Biochemist: A proline in a surface loop, with acidic residues to one side and a methionine and a tyrosine nearby, marks this site on a carrier domain-containing protein from Burkholderiales.

The target sequence is: MKSAILKAVEIDARSHEDILDWMTGYLAARLRTDSGSIDVNKQFIEYGLDSADAMRMVGDLEDYLGFELSPSLPYQYPTIDALAQALADLSANR

The starting minibinder is: SLTPEQVDELFDSVFARKGPRLTPEDRAIILREKQAYEANPGLSLEEKQKRFFAFMDLTVSLLQSQ

Folding the sequences together gives this model.
């Protein structure tokens, strides 16, 4: 039955919630605040993240997710919520 | 949205981060594409972005073929 194999693959895939939590904590640490104060719908540029910060975040996301990411992603999906959803979709389709 | 300078930085980022993970032959392939991009500074922003996405796709394809 392929259902058990698909279940195991899905268990390894990162969900939108998992990625959202990771990114919220990442940004909170960068800003030296707590995760509860992060607005997931606010744009990265509104937090003052420069291009070097964004590229570093993508590299760290690659390490967390385990697959290759374009460093252009934060410009295409400029909020934590939008980027986390795009990454969850990419993770599920590996 | 991306600026032309940000697209330049994106090429540099992909090459710096992913280039060392390629074989010397494959690294030379993507370097040639990066150099061709750099030789055409008058490209529109749209064309710069199109070239970047092609460069990224090529780089990932080469990494995956290893």
């Amino acid at each position: 039955m392929k259902s058990a194999i698909l279940k195991a693959v899905e268990i390894d895939a990162r969900s939108h919630e998992d990625i959202l939590d990771w990114m919220t904590g990442y940004l909170a640490a960068r800003l030296r605040t707590d995760s509860g104060s992060i607005d997931v719908n606010k744009q990265f540029i509104e937090y003052g993240l420069d291009s070097a910060d964004a590229m570093r975040m993508v590299g760290d996301l690659e390490d967390y997710l385990g697959f290759e990411l374009s460093p252009s992603l934060p410009y295409q999906y400029p909020t934590i919520d939008a980027l986390a959803q795009a990454l969850a979709d990419l993770s599920a389709n590996r | 949205s991306l600026t032309p300078e940000q697209v330049d930085e994106l090429f540099d980022s992909v090459f710096a981060r992913k280039g060392p993970r390629l074989t010397p032959e494959d690294r030379a392939i993507i370097l040639r594409e990066k150099q061709a991009y750099e030789a055409n500074p008058g490209l529109s922003l749209e064309e710069k972005q199109k070239r970047f996405f092609a460069f990224m796709d090529l780089t990932v394809s080469l990494l995956q073929s290893q």

How do they meet?

Structural biologist: All the structures and binding outcomes here are computed, not measured. Binder L10 and V14 in helix 1, and F52 in helix 3, rest against that proline, target P71. The binder's R17, K18 and R21 face target E62 and E68. We compare each mutant with the parent, the best design so far.

Biochemist: What does L63Y do in binder helix 3?

Structural biologist: It ranks far lower. The leucine only grazes target E68, and the mutant cannot be placed reliably. Tyrosine may be too bulky, but that slight contact does not explain the result.

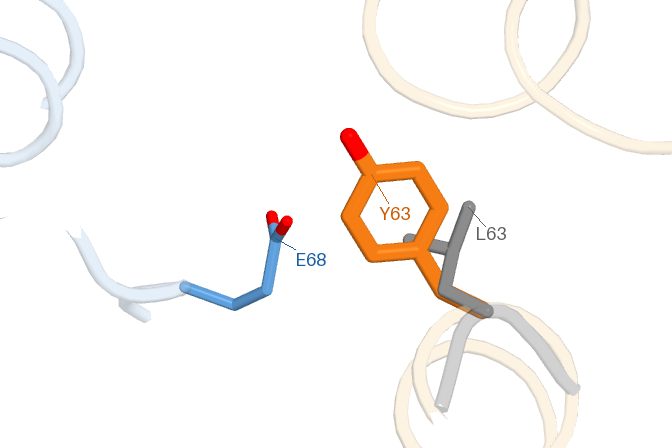
L63Y laid onto the parent's pose, with the old side chain gray, the new one orange and target E68 blue. Throughout, dashed lines are the polar contacts of just the one model drawn; the description keeps to bonds found in a majority of the models.

Biochemist: And K18Y, in helix 1?

Structural biologist: A large predicted loss. The lysine forms salt bridges with target E62 and E68, which neutral tyrosine cannot replace. The mutant's pose is uncertain, so lost charge pairing is an inference.

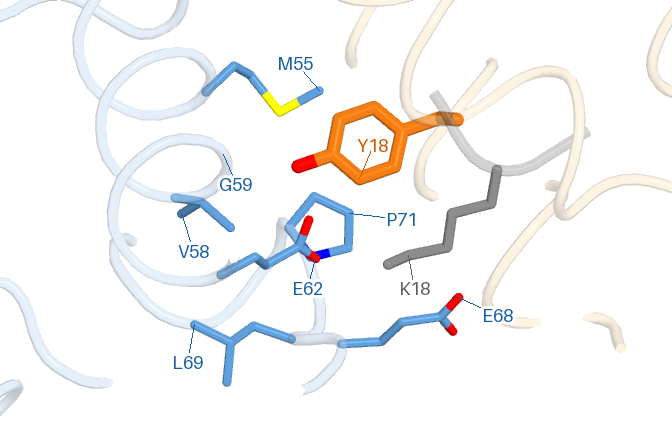
K18Y, with target residues including E62, E68 and L69.

Biochemist: What about R17N, next door?

Structural biologist: It is far inferior by the score, with no dependable pose. Arginine lies against target G59 and forms a salt bridge with E62. Asparagine is neutral and probably too short to reach.

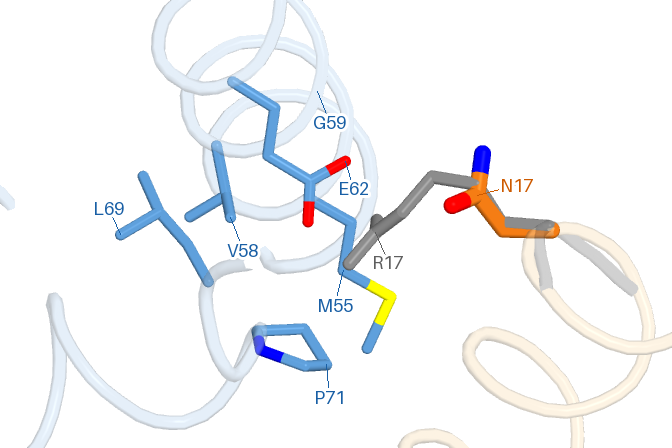
R17N laid onto the parent's pose, near target G59 and E62.

Biochemist: How does a larger side chain fare, with R17F?

Structural biologist: It is predicted to be severely damaging. A ring could in principle cover target G59, but it offers E62 no charge, and no convincing complex emerges.

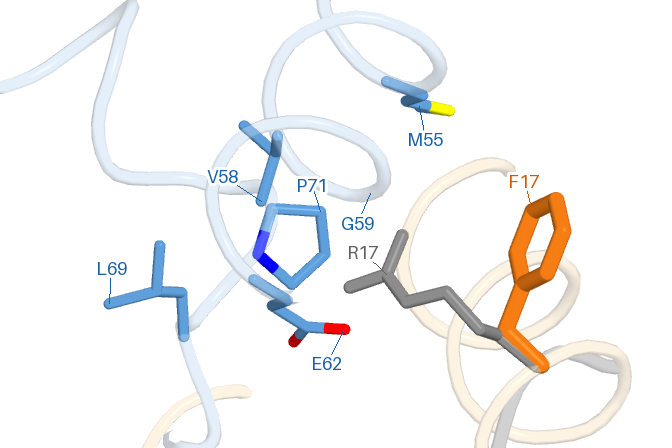
R17F laid onto the parent's pose, with target M55, G59 and E62.

Biochemist: What happens with L10K, earlier in helix 1?

Structural biologist: That mutant ranks much lower. Leucine nestles among target M55, P71, S72 and Y75. Burying a charge in this largely nonpolar patch is probably costly, though the lysine's placement is unresolved.

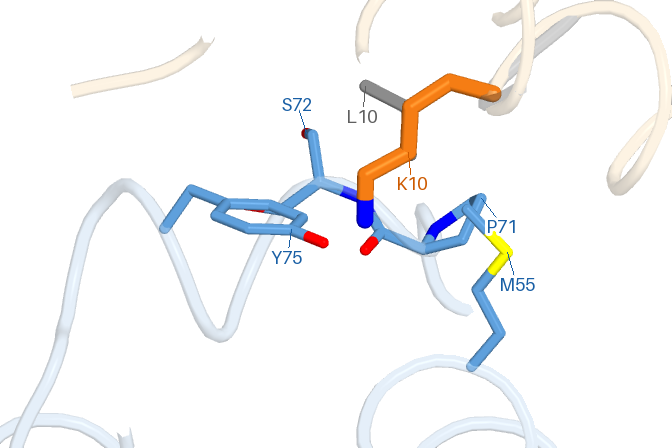
L10K laid onto the parent's pose, among target M55, P71, S72 and Y75.

Biochemist: And M56L, in helix 3?

Structural biologist: A heavy predicted loss, without a trustworthy pose. Methionine rests on target S70. Leucine is also hydrophobic, but its shorter, forked shape may fit poorly against the loop.

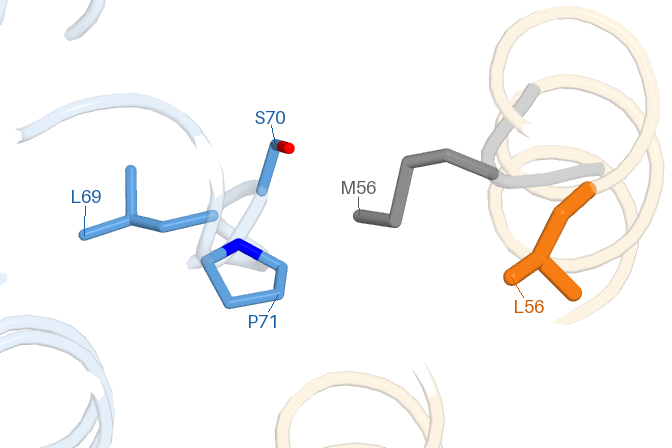
M56L laid onto the parent's pose, beside target L69, S70 and P71.

Biochemist: What does R17K do?

Structural biologist: It ranks far lower, so the starting design remains the parent. Lysine keeps the charge, yet the complex is uncertain. Arginine's reach and flat guanidinium group may be needed to cover target G59 while pairing with E62.

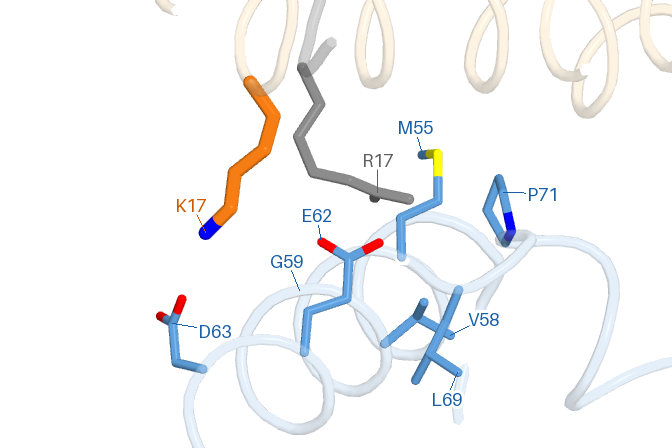
R17K, with target residues including G59, E62 and D63.

Biochemist: How about F53N, in helix 3?

Structural biologist: A large predicted gain, and it becomes the parent. Phenylalanine only brushes target S72 and Q76, and asparagine makes no persistent target contact. Elsewhere, binder R17 gains a salt bridge with target D63. Removing an underused ring may let the binder settle better, but the local contacts do not establish why.

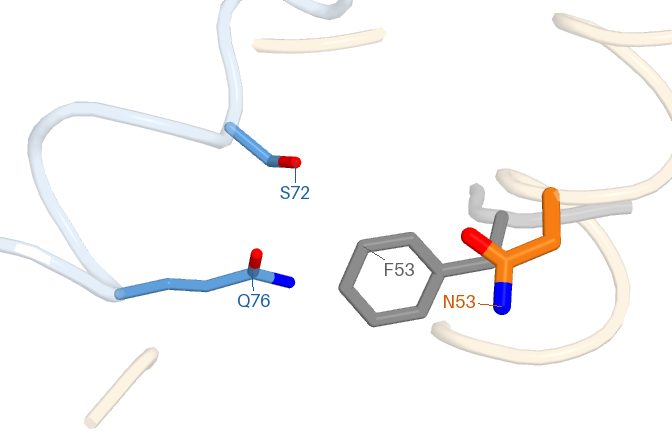
F53N, with target S72 and Q76.

Biochemist: On that parent, what does R17M do?

Structural biologist: It is far inferior by the score. Here arginine lies on target G59, hydrogen bonds to its backbone and pairs with both E62 and D63. Methionine merely skims target M55, suggesting that a long side chain is insufficient without the charged tip.

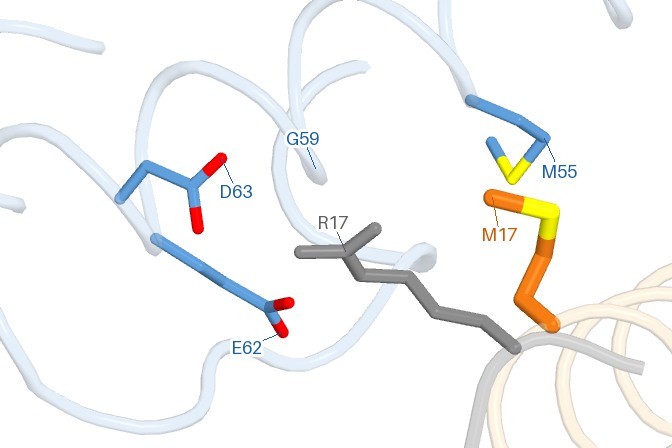
R17M, with target M55, G59, E62 and D63.

Biochemist: And M56H?

Structural biologist: It is predicted to be advantageous, making F53N+M56H the parent. Histidine keeps the contact with target S70 and adds a hydrogen bond to the backbone of L69, which binder K18 now also bonds to. A flat, polar ring seems to suit this exposed backbone, offering a hydrogen bond that neither the methionine nor the leucine side chain supplies.

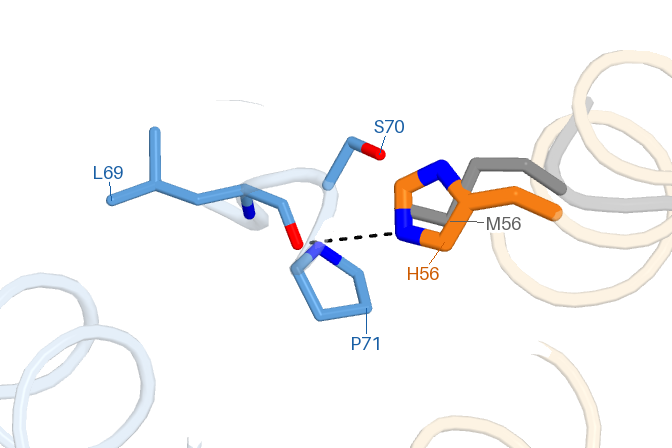
M56H, beside target L69, S70 and P71.

Biochemist: What about F52T, a helical turn away?

Structural biologist: It ranks much lower. Phenylalanine sits against target P71, whereas threonine holds no lasting contact. The binder shifts, parting its Q6 from target Y75 and its L10 from target S72, and its K18 loses the backbone bond to L69. The ring probably steadies the whole arrangement.

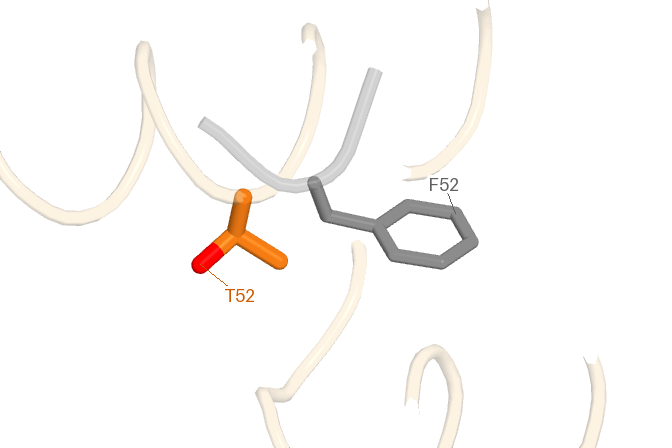
F52T, with the parent binder laid onto the mutant's pose.

Biochemist: How does L63A fare?

Structural biologist: A large predicted loss, with no reliable placement. Both smaller and larger replacements fare badly, although leucine hardly reaches target E68. It may support the binder's own structure, but the interface contacts leave this unexplained.

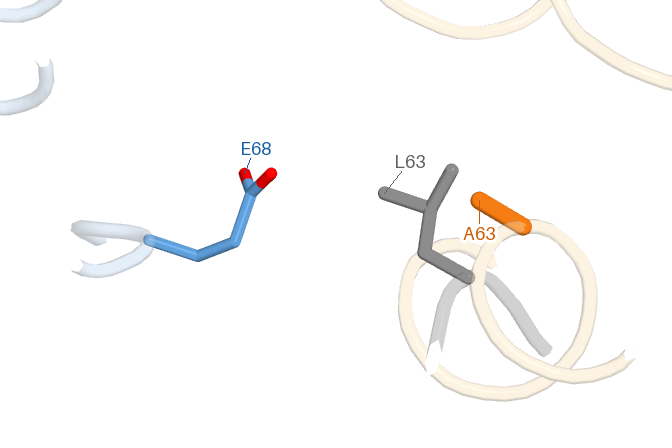
L63A, with target E68.

Biochemist: And F52L?

Structural biologist: It is predicted to be strongly damaging. Leucine still contacts target P71, but binder H56 moves from target S70 to P71, and binder K18 loses its bond to the L69 backbone. Threonine loses that bond too, so the ring's size and shape probably help position the surrounding contacts.

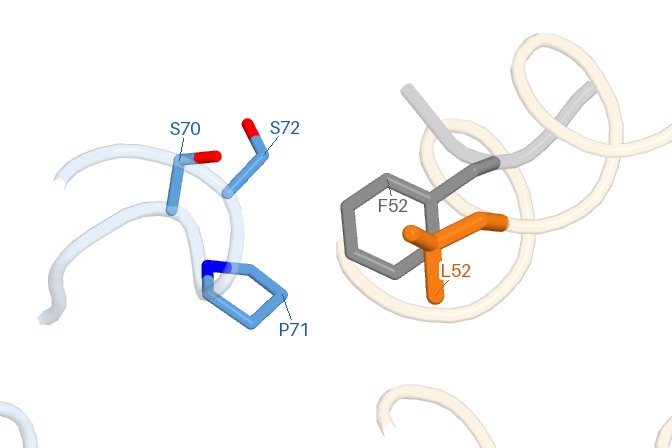
F52L, with target S70, P71 and S72.

Biochemist: What does S13W do in helix 1?

Structural biologist: It is superior by the score, and the parent becomes S13W+F53N+M56H. Serine touches only target M55. Tryptophan spreads across M55, V58, G59 and P71, and hydrogen bonds to the M55 backbone. Because glycine has no side chain, it plausibly leaves room on the target helix for the broad indole ring.

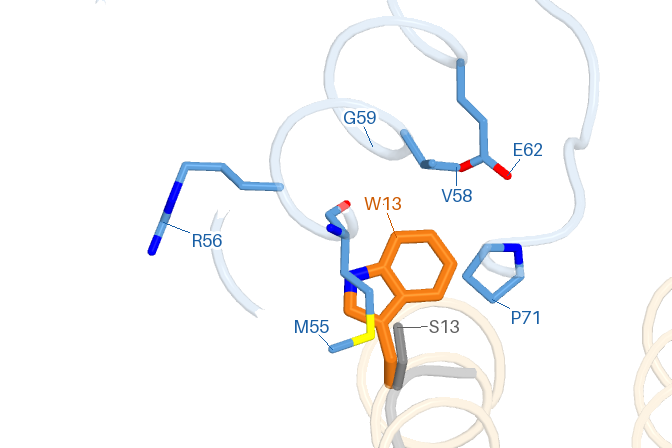
S13W, with target residues including M55, V58, G59 and P71.

Biochemist: What about Q49M, in helix 3?

Structural biologist: It ranks about level, so the parent stays. Glutamine has no consistent target contact, and methionine just grazes target S72, apparently too little to matter.

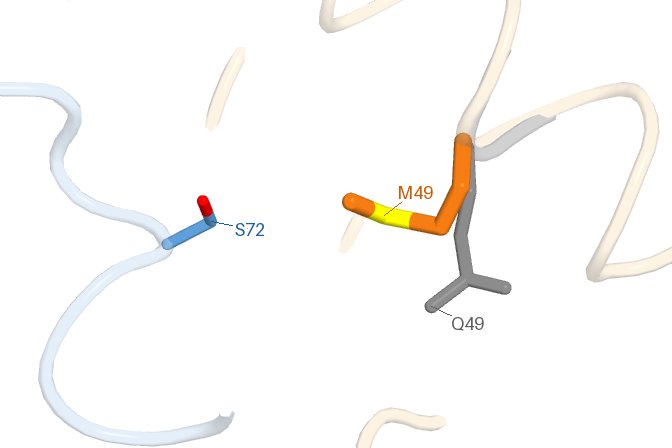
Q49M, with target S72.

Biochemist: And E9K, reversing a charge in helix 1?

Structural biologist: It is predicted to be tolerated, with little change, and is not carried forward. Glutamate hydrogen bonds to target S51, while lysine lightly brushes S51 and M55. That bond seems to contribute little, perhaps because water competes for it.

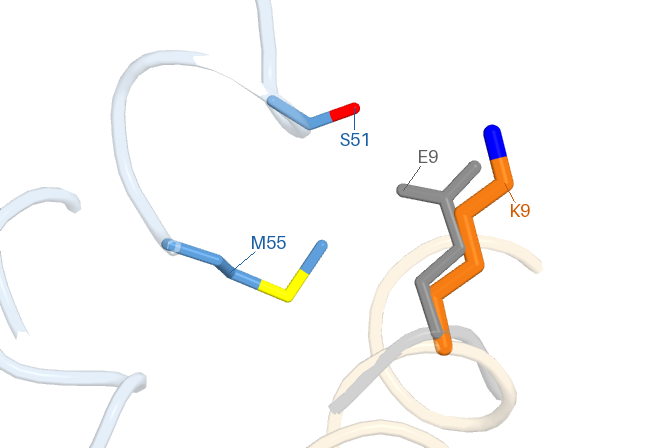
E9K, with target S51 and M55.

Biochemist: Which design ranks highest overall?

Structural biologist: S13W+F53N+M56H, which ranks far above the start and has a confidently predicted interface.

Its sequence is: SLTPEQVDELFDWVFARKGPRLTPEDRAIILREKQAYEANPGLSLEEKQKRFNAFHDLTVSLLQSQ

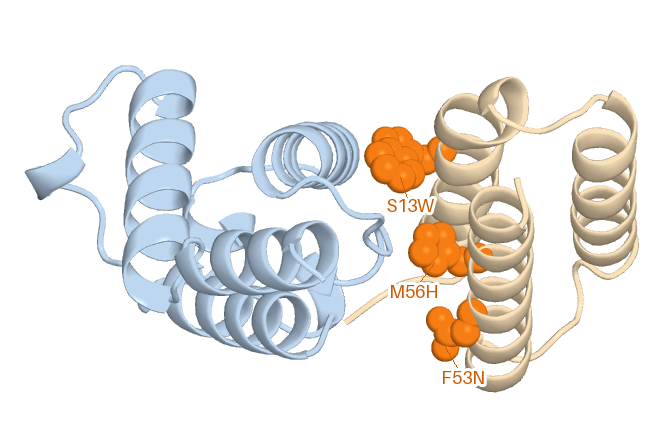
The whole final complex, with the target pale blue, the binder pale orange and the S13W, F53N and M56H side chains as orange spheres.

Biochemist: So what does this target want from a binder?

Structural biologist: The predictions favor a nonpolar cover over target M55 and P71, built from binder L10, W13, V14 and F52, with aromatic rings at 13 and 52. Beside it, they favor positive side chains facing the target's acids: arginine specifically at 17 for E62 and D63, and lysine at 18 for E62 and E68. Binder R21 also pairs with E68, though, like V14, it is not varied here.

Along the target loop, they favor histidine at binder position 56 to hydrogen bond to the backbone, and small, polar asparagine over phenylalanine at 53. Positions 9 and 49 each accept the one substitution tried. The changes to avoid, by these predictions, are putting a charge at 10, replacing R17 even with lysine, removing the charge at 18, shrinking F52, placing leucine at 56, and swapping L63 for tyrosine or alanine, however slight its target contact looks.